The surface that the binder covered was a largely helical patch on a rodent speckle-type POZ protein-like sequence, possibly a single domain of that protein. The patch combined aromatic and aliphatic side chains with a few basic ones, and its partner was a 92-residue minibinder. Every structure here was computed, and every statement about binding was inferred from those models, with nothing measured.

Target sequence: MLVQTQPKKKGELTRTQGSKKNRVEISDMDPEVFKEMIYFMYTGKAPNLGIMATELLEAATRFGLERLKLMCENHLCSNLSVENAVEILILADLHSAHQLKTRTLDFINFHVSDILETSEWKAMVVSHPHLVAEAYHSLVSMQCAFMVPPCKRVRLS

Starting binder: GMSYAEQLRQLRREVVEAKDNGEDFDLRDADRRVIDIVRRYLADRHGGEDTEDVWDELAYVLIAIVEYNENADELDEEEDEEMVEELIEEIQ

Two helices of the starting binder supplied the packing. From helix 3, Trp55 and Leu58 lay against the target's Phe34, Ala59 and Tyr60 against its Phe63, and Leu62 and Val66 against its Met41, while Asp56 formed a salt bridge with its Arg62. Helix 4 ran across the target's Tyr42, Tyr39, Ile38, Lys35 and Phe34. Each mutant was made from and compared with the current lead, the best design up to that point.

The first substitution, W55H, replaced the helix 3 tryptophan that rested on the target's Phe34. Predicted affinity decreased. The mutant could not be placed on the target with confidence, so its contacts were unknown. Histidine is smaller and more polar than tryptophan, and it probably covered the phenyl ring less well.

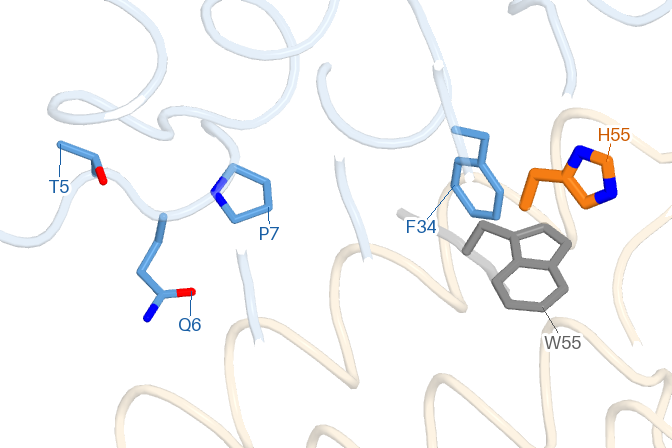
The W55H site, with the old side chain in gray, the new one in orange, and target residues Thr5, Gln6, Pro7 and Phe34 in blue. The close-ups each come from a single predicted structure, whose polar contacts are dashed; the text goes by what most predictions agree on, which may be fewer bonds.

In helix 4, L87R put arginine in place of a leucine that touched the target's Ile38. This mutant scored below the starting design and gave no reliable model of the complex. Burying a charge is costly without a partner, and the hydrocarbon side chain of isoleucine offers none, which may explain the result.

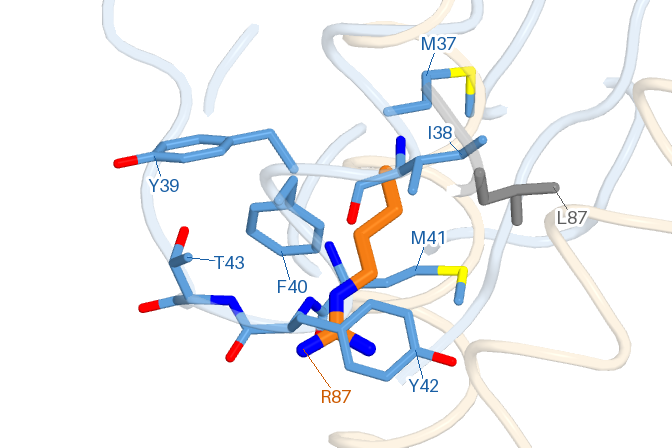
L87R laid onto the earlier design's pose, beside target residues Met37 to Thr43.

The binder's Leu62, in helix 3, lay against the target's Met41, and L62F exchanged it for phenylalanine. The result was a predicted loss, with the binding geometry left uncertain. Since both residues are hydrophobic, the likelier difficulty was shape: a flat, rigid ring may not have fitted the space around a branched leucine.

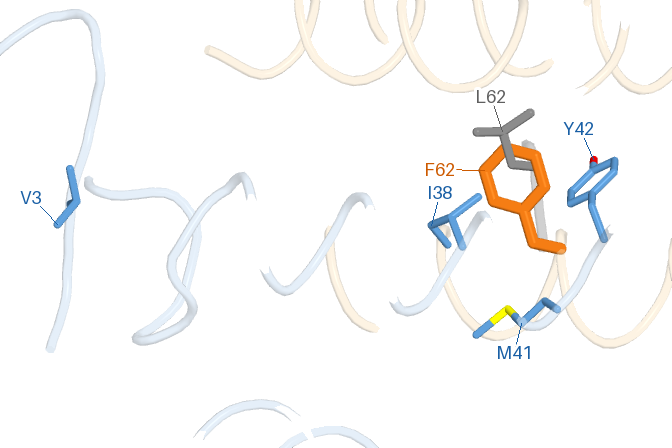
L62F with target residues Val3, Ile38, Met41 and Tyr42.

L62M changed the same leucine, next to the target's Met41, to methionine. Predicted affinity decreased relative to the starting design, and no dependable arrangement emerged. Methionine is close to leucine in volume but unbranched and more flexible, so similar size and hydrophobicity were apparently not enough here.

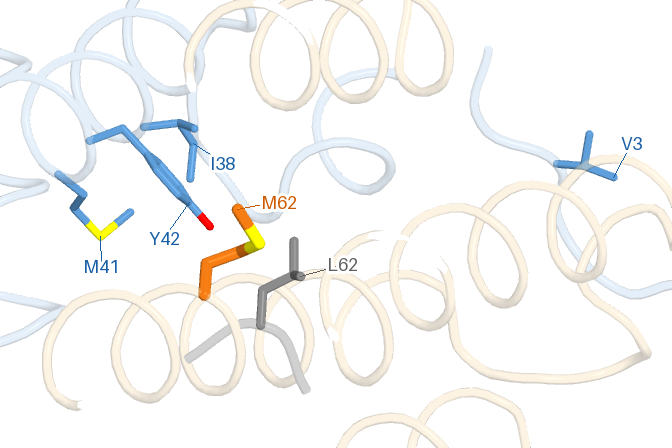
L62M with target residues Val3, Ile38, Met41 and Tyr42.

One position along helix 3, I63A shortened an isoleucine that only grazed the target's Met41 and Phe63. The mutant scored below the starting design, and its position on the target was unresolved. Even a marginal contact can help exclude water from its neighbors, and alanine may have left that part of the interface open.

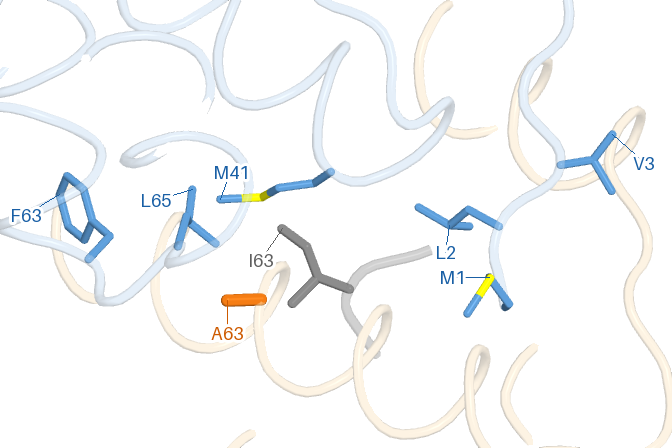
I63A among target residues that include Met41, Phe63 and Leu65.

H46R altered a binder loop, where histidine made no persistent contact with the target. Predicted affinity increased greatly, and the mutant became the current lead. Arg46 made no lasting contact either, but the binder shifted and its Leu62 gained packing against the target's Tyr42. The contacts at position 46 did not explain the gain, although an indirect effect through the shape of the loop was possible.

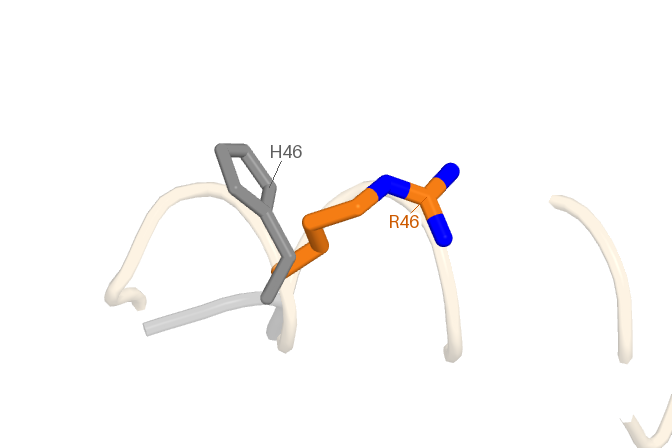
H46R with the old binder laid onto the new pose and no target residue near enough to draw.

With Arg46 carried forward, I88E placed glutamate where a helix 4 isoleucine had leaned on the target's Lys35. A large predicted loss followed, and the complex could no longer be modelled confidently. Glutamate might seem a natural partner for lysine, but lysine carries its charge at the end of a long hydrocarbon stem. The isoleucine probably used that stem as a nonpolar surface, a role for which a carboxylate is poorly suited.

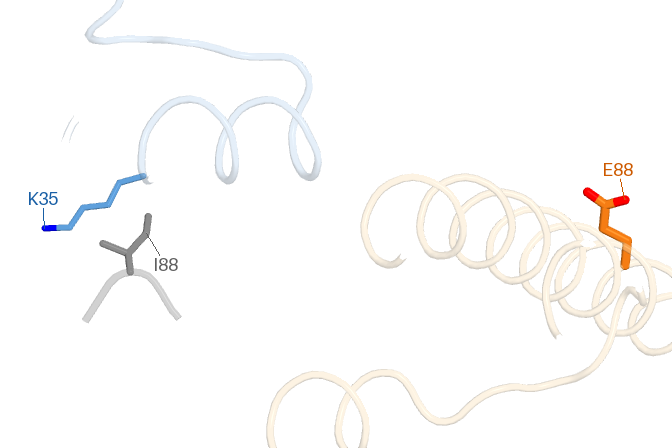
I88E laid onto the earlier design's pose, next to target Lys35.

E90L, also in helix 4, substituted leucine for a glutamate that had no regular partner on the target. Predicted affinity was essentially unchanged, and the substitution was not kept. Leu90 likewise stayed out of the interface, although the binder moved and its Ile63 settled against the target's Phe63. Added hydrophobicity seemed to offer little where the side chain met no target surface.

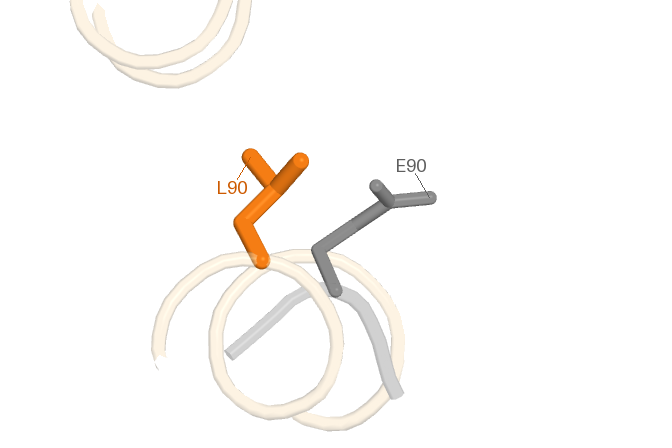
E90L, with no target residue close enough to be shown.

M83Y introduced tyrosine at a helix 4 position where methionine touched the target's Tyr42. The mutant scored above the current lead and replaced it. Tyr83 kept that contact, and as the binder shifted, its Asp56 and Glu81 formed hydrogen bonds to the target's Ser27 and Tyr39, respectively. A broad, rigid ring plausibly matched the target's tyrosine better than a flexible chain had, and the new hydrogen bonds may have contributed.

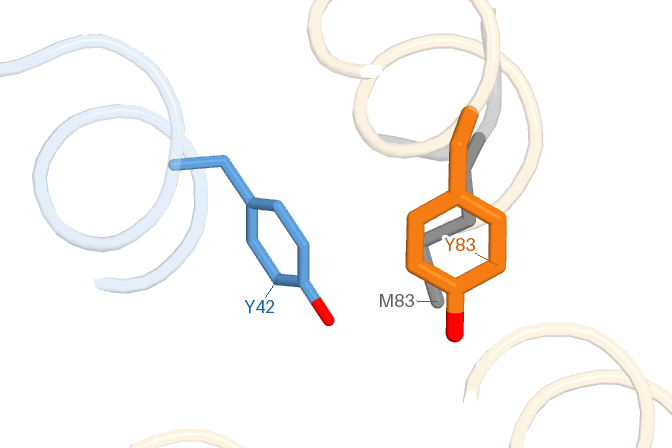
M83Y beside target Tyr42.

The current lead now carried H46R and M83Y, and Y83E turned its tyrosine facing the target's Tyr42 into glutamate. Predicted affinity decreased sharply. No trustworthy placement was obtained. Methionine and tyrosine had both offered nonpolar surface to the target's ring, whereas glutamate offered less and presumably brought a charge that was costly to remove from water.

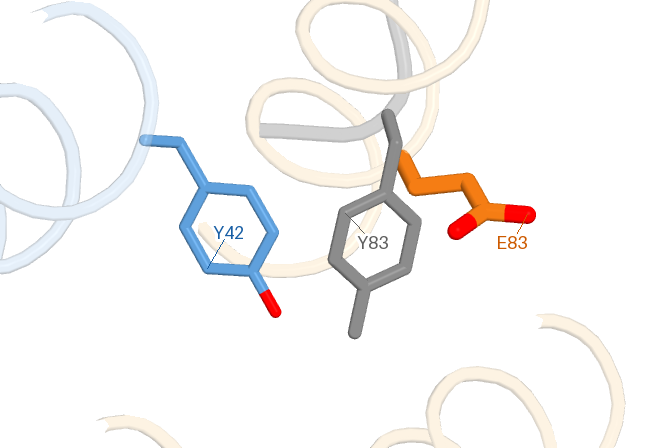
Y83E beside target Tyr42.

In helix 3, D56T replaced the aspartate that formed a salt bridge with the target's Arg62 and a hydrogen bond with its Ser27. This brought a predicted loss. Thr56 only brushed the target's Arg62 and Phe63. In the altered pose, the binder's Asp31 and Glu81 lost their hydrogen bonds to the target's Tyr42 and Tyr39, while binder Gln92 gained a backbone hydrogen bond with target Lys35. Removal of the charge pair was the simplest explanation, since neutral threonine cannot balance an arginine.

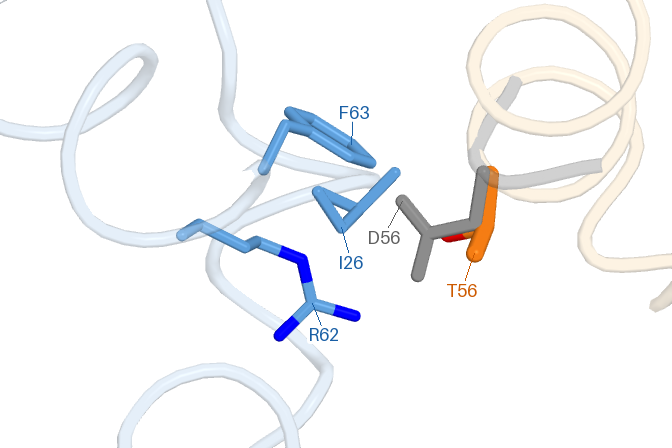
D56T with target Ile26, Arg62 and Phe63, the old binder laid onto the new pose.

L62W put tryptophan in place of the helix 3 leucine that, in the current lead, sat against the target's Ile38 and Tyr42. The mutant scored far below the current lead and had no well-defined position on the target. Tryptophan was probably too bulky for the site. Together with the phenylalanine and methionine mutants, this suggested a space closely fitted to both the size and the branching of leucine.

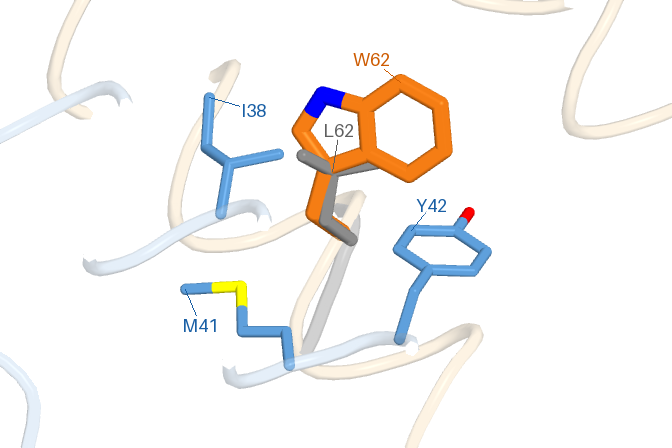
L62W laid onto the earlier design's pose, with target Ile38, Met41 and Tyr42.

R45H changed a helix 2 arginine that made only glancing contact with the target's Glu25. Predicted affinity decreased. His45 had no consistent partner, and the repositioned binder lost both the packing of Trp55 against target Ile26 and the hydrogen bond from Asp56 to target Ser27. The long, positive arginine may have helped hold the binder near this stretch of the target, though so faint a contact was weak evidence.

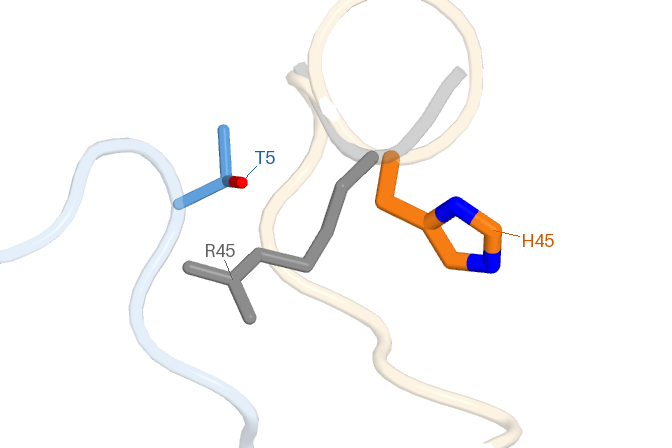
R45H with target Thr5, the old binder laid onto the new pose.

A59G removed the methyl group of a helix 3 alanine that nestled against the target's Phe34 and Phe63. The predicted loss was large, and the models did not settle on a binding geometry. That methyl group probably filled a small space between the rings. Glycine also tends to destabilize helices, and the two effects could not be separated.

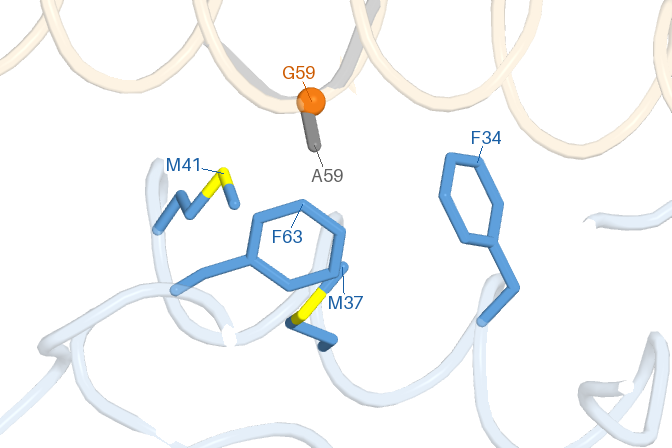
A59G laid onto the earlier design's pose, with target Phe34, Met37, Met41 and Phe63.

Near the end of helix 4, I91W substituted tryptophan for an isoleucine in contact with the target's Phe34 and Lys35. Predicted affinity decreased steeply. Without a reliable model, the new contacts remained unknown, but the large indole ring may have crowded the target helix and kept the binder from lying against it.

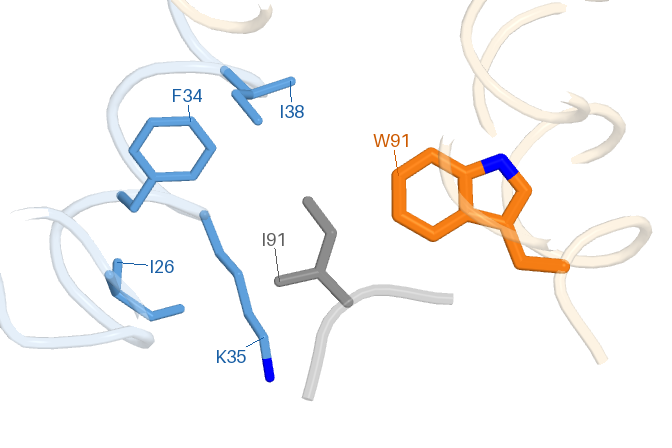
I91W laid onto the earlier design's pose, with target Ile26, Phe34, Lys35 and Ile38.

The binder's Tyr60, in helix 3, rested on the target's Phe63, and Y60R converted it to arginine. This mutant scored far below the current lead. Arg60 still lay against that ring, but the binder moved, its Asp56 and Glu81 lost their hydrogen bonds to target Ser27 and Tyr39, and its Glu52 approached the similarly charged Asp28 of the target. Arginine may have been a poor replacement for an aromatic partner, particularly with the target's positive Arg62 nearby.

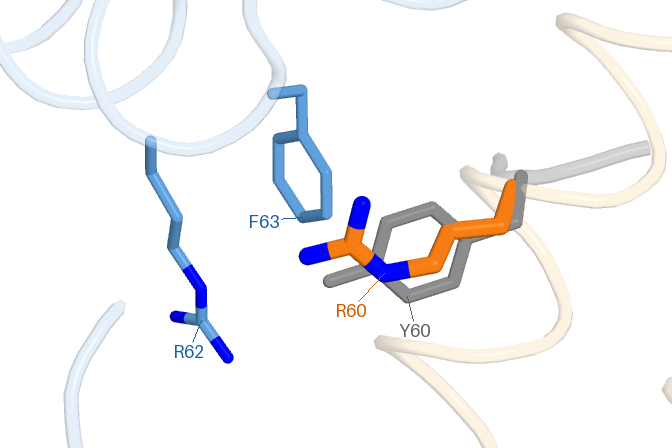
Y60R with target Arg62 and Phe63.

Q92M changed the binder's C-terminal residue, a glutamate just beyond helix 4 with no sustained target contact, to methionine. A predicted gain resulted, and the mutant became the current lead. Met92 packed against the target's Pro31, Phe34 and Lys35. In the shifted pose, binder Glu77 and Glu81 formed salt bridges with target Lys45, and binder Leu87 reached target Tyr42. The hydrogen bonds to target Ser27 and Tyr39 disappeared, as did the contact of binder Asp80 with target Tyr42. The flexible, nonpolar methionine probably extended the hydrophobic interface, and the new salt bridges may have helped.

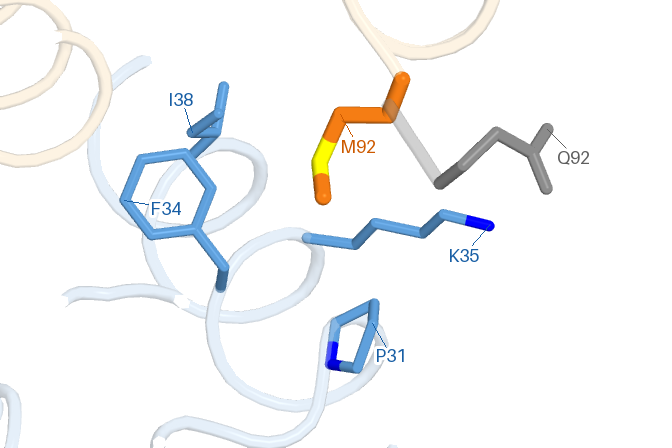
Q92M with target Pro31, Phe34, Lys35 and Ile38, the old binder laid onto the new pose.

With Arg46 and Met92 in place, Y83M returned the helix 4 tyrosine that lay on the target's Tyr42 to its starting methionine. Predicted affinity decreased greatly. Met83 still touched that ring, and binder Asp80 and Ile91 regained packing against target Tyr42 and Phe34, respectively. However, the displaced binder lost both salt bridges to target Lys45 and the hydrogen bond from its Asp31 to target Tyr42. Tyrosine had now scored above methionine in two backgrounds, suggesting that its ring both packed better and helped position the surrounding polar contacts.

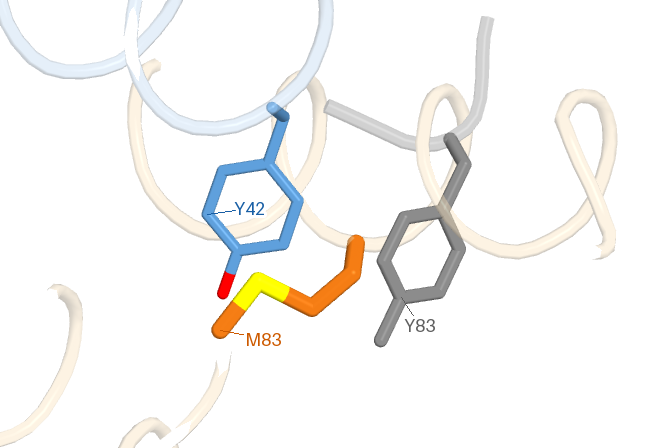
Y83M beside target Tyr42, the old binder laid onto the new pose.

The best design overall carried H46R, M83Y and Q92M. It scored far above the starting design, and its interface was predicted with confidence.

Final binder: GMSYAEQLRQLRREVVEAKDNGEDFDLRDADRRVIDIVRRYLADRRGGEDTEDVWDELAYVLIAIVEYNENADELDEEEDEEYVEELIEEIM

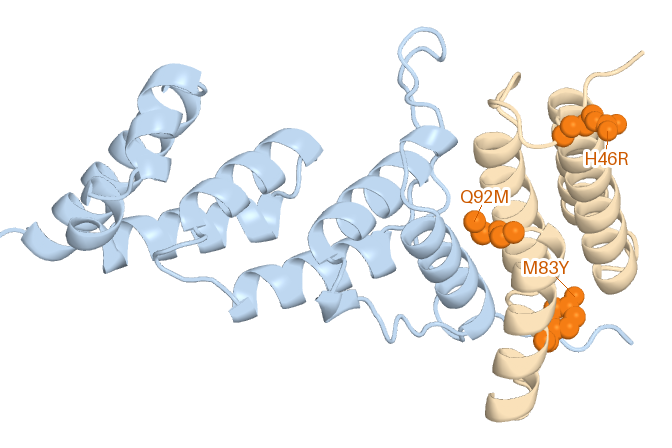
The whole final complex, with the target in pale blue, the binder in pale orange, and the side chains introduced by H46R, M83Y and Q92M as orange spheres.

Against this target, the predictions favored a closely fitted nonpolar face covering its Phe34, Ile38, Met41, Tyr42 and Phe63. On binder helix 3, that meant large aromatic residues at 55 and 60, a small alanine at 59, leucine at 62 and isoleucine at 63. On helix 4, it meant tyrosine at 83 and branched aliphatic residues at 87, 88 and 91, followed by a methionine at 92 that reached the target's Pro31. The binder's Leu58, Val66 and Val84 also packed in the interface but were never varied.

Around that face, the models favored acidic residues opposite the target's Arg62 and Lys45, supplied by binder Asp56, Glu77 and Glu81, although only Asp56 was tested by substitution. Arginine was preferred to histidine at binder positions 45 and 46, for reasons the contacts left unclear. The predictions argued against introducing charges at packing positions 60, 83, 87 and 88, bulky rings at 62 and 91, or even methionine at 62, and against trimming the side chains at 55, 59 and 63.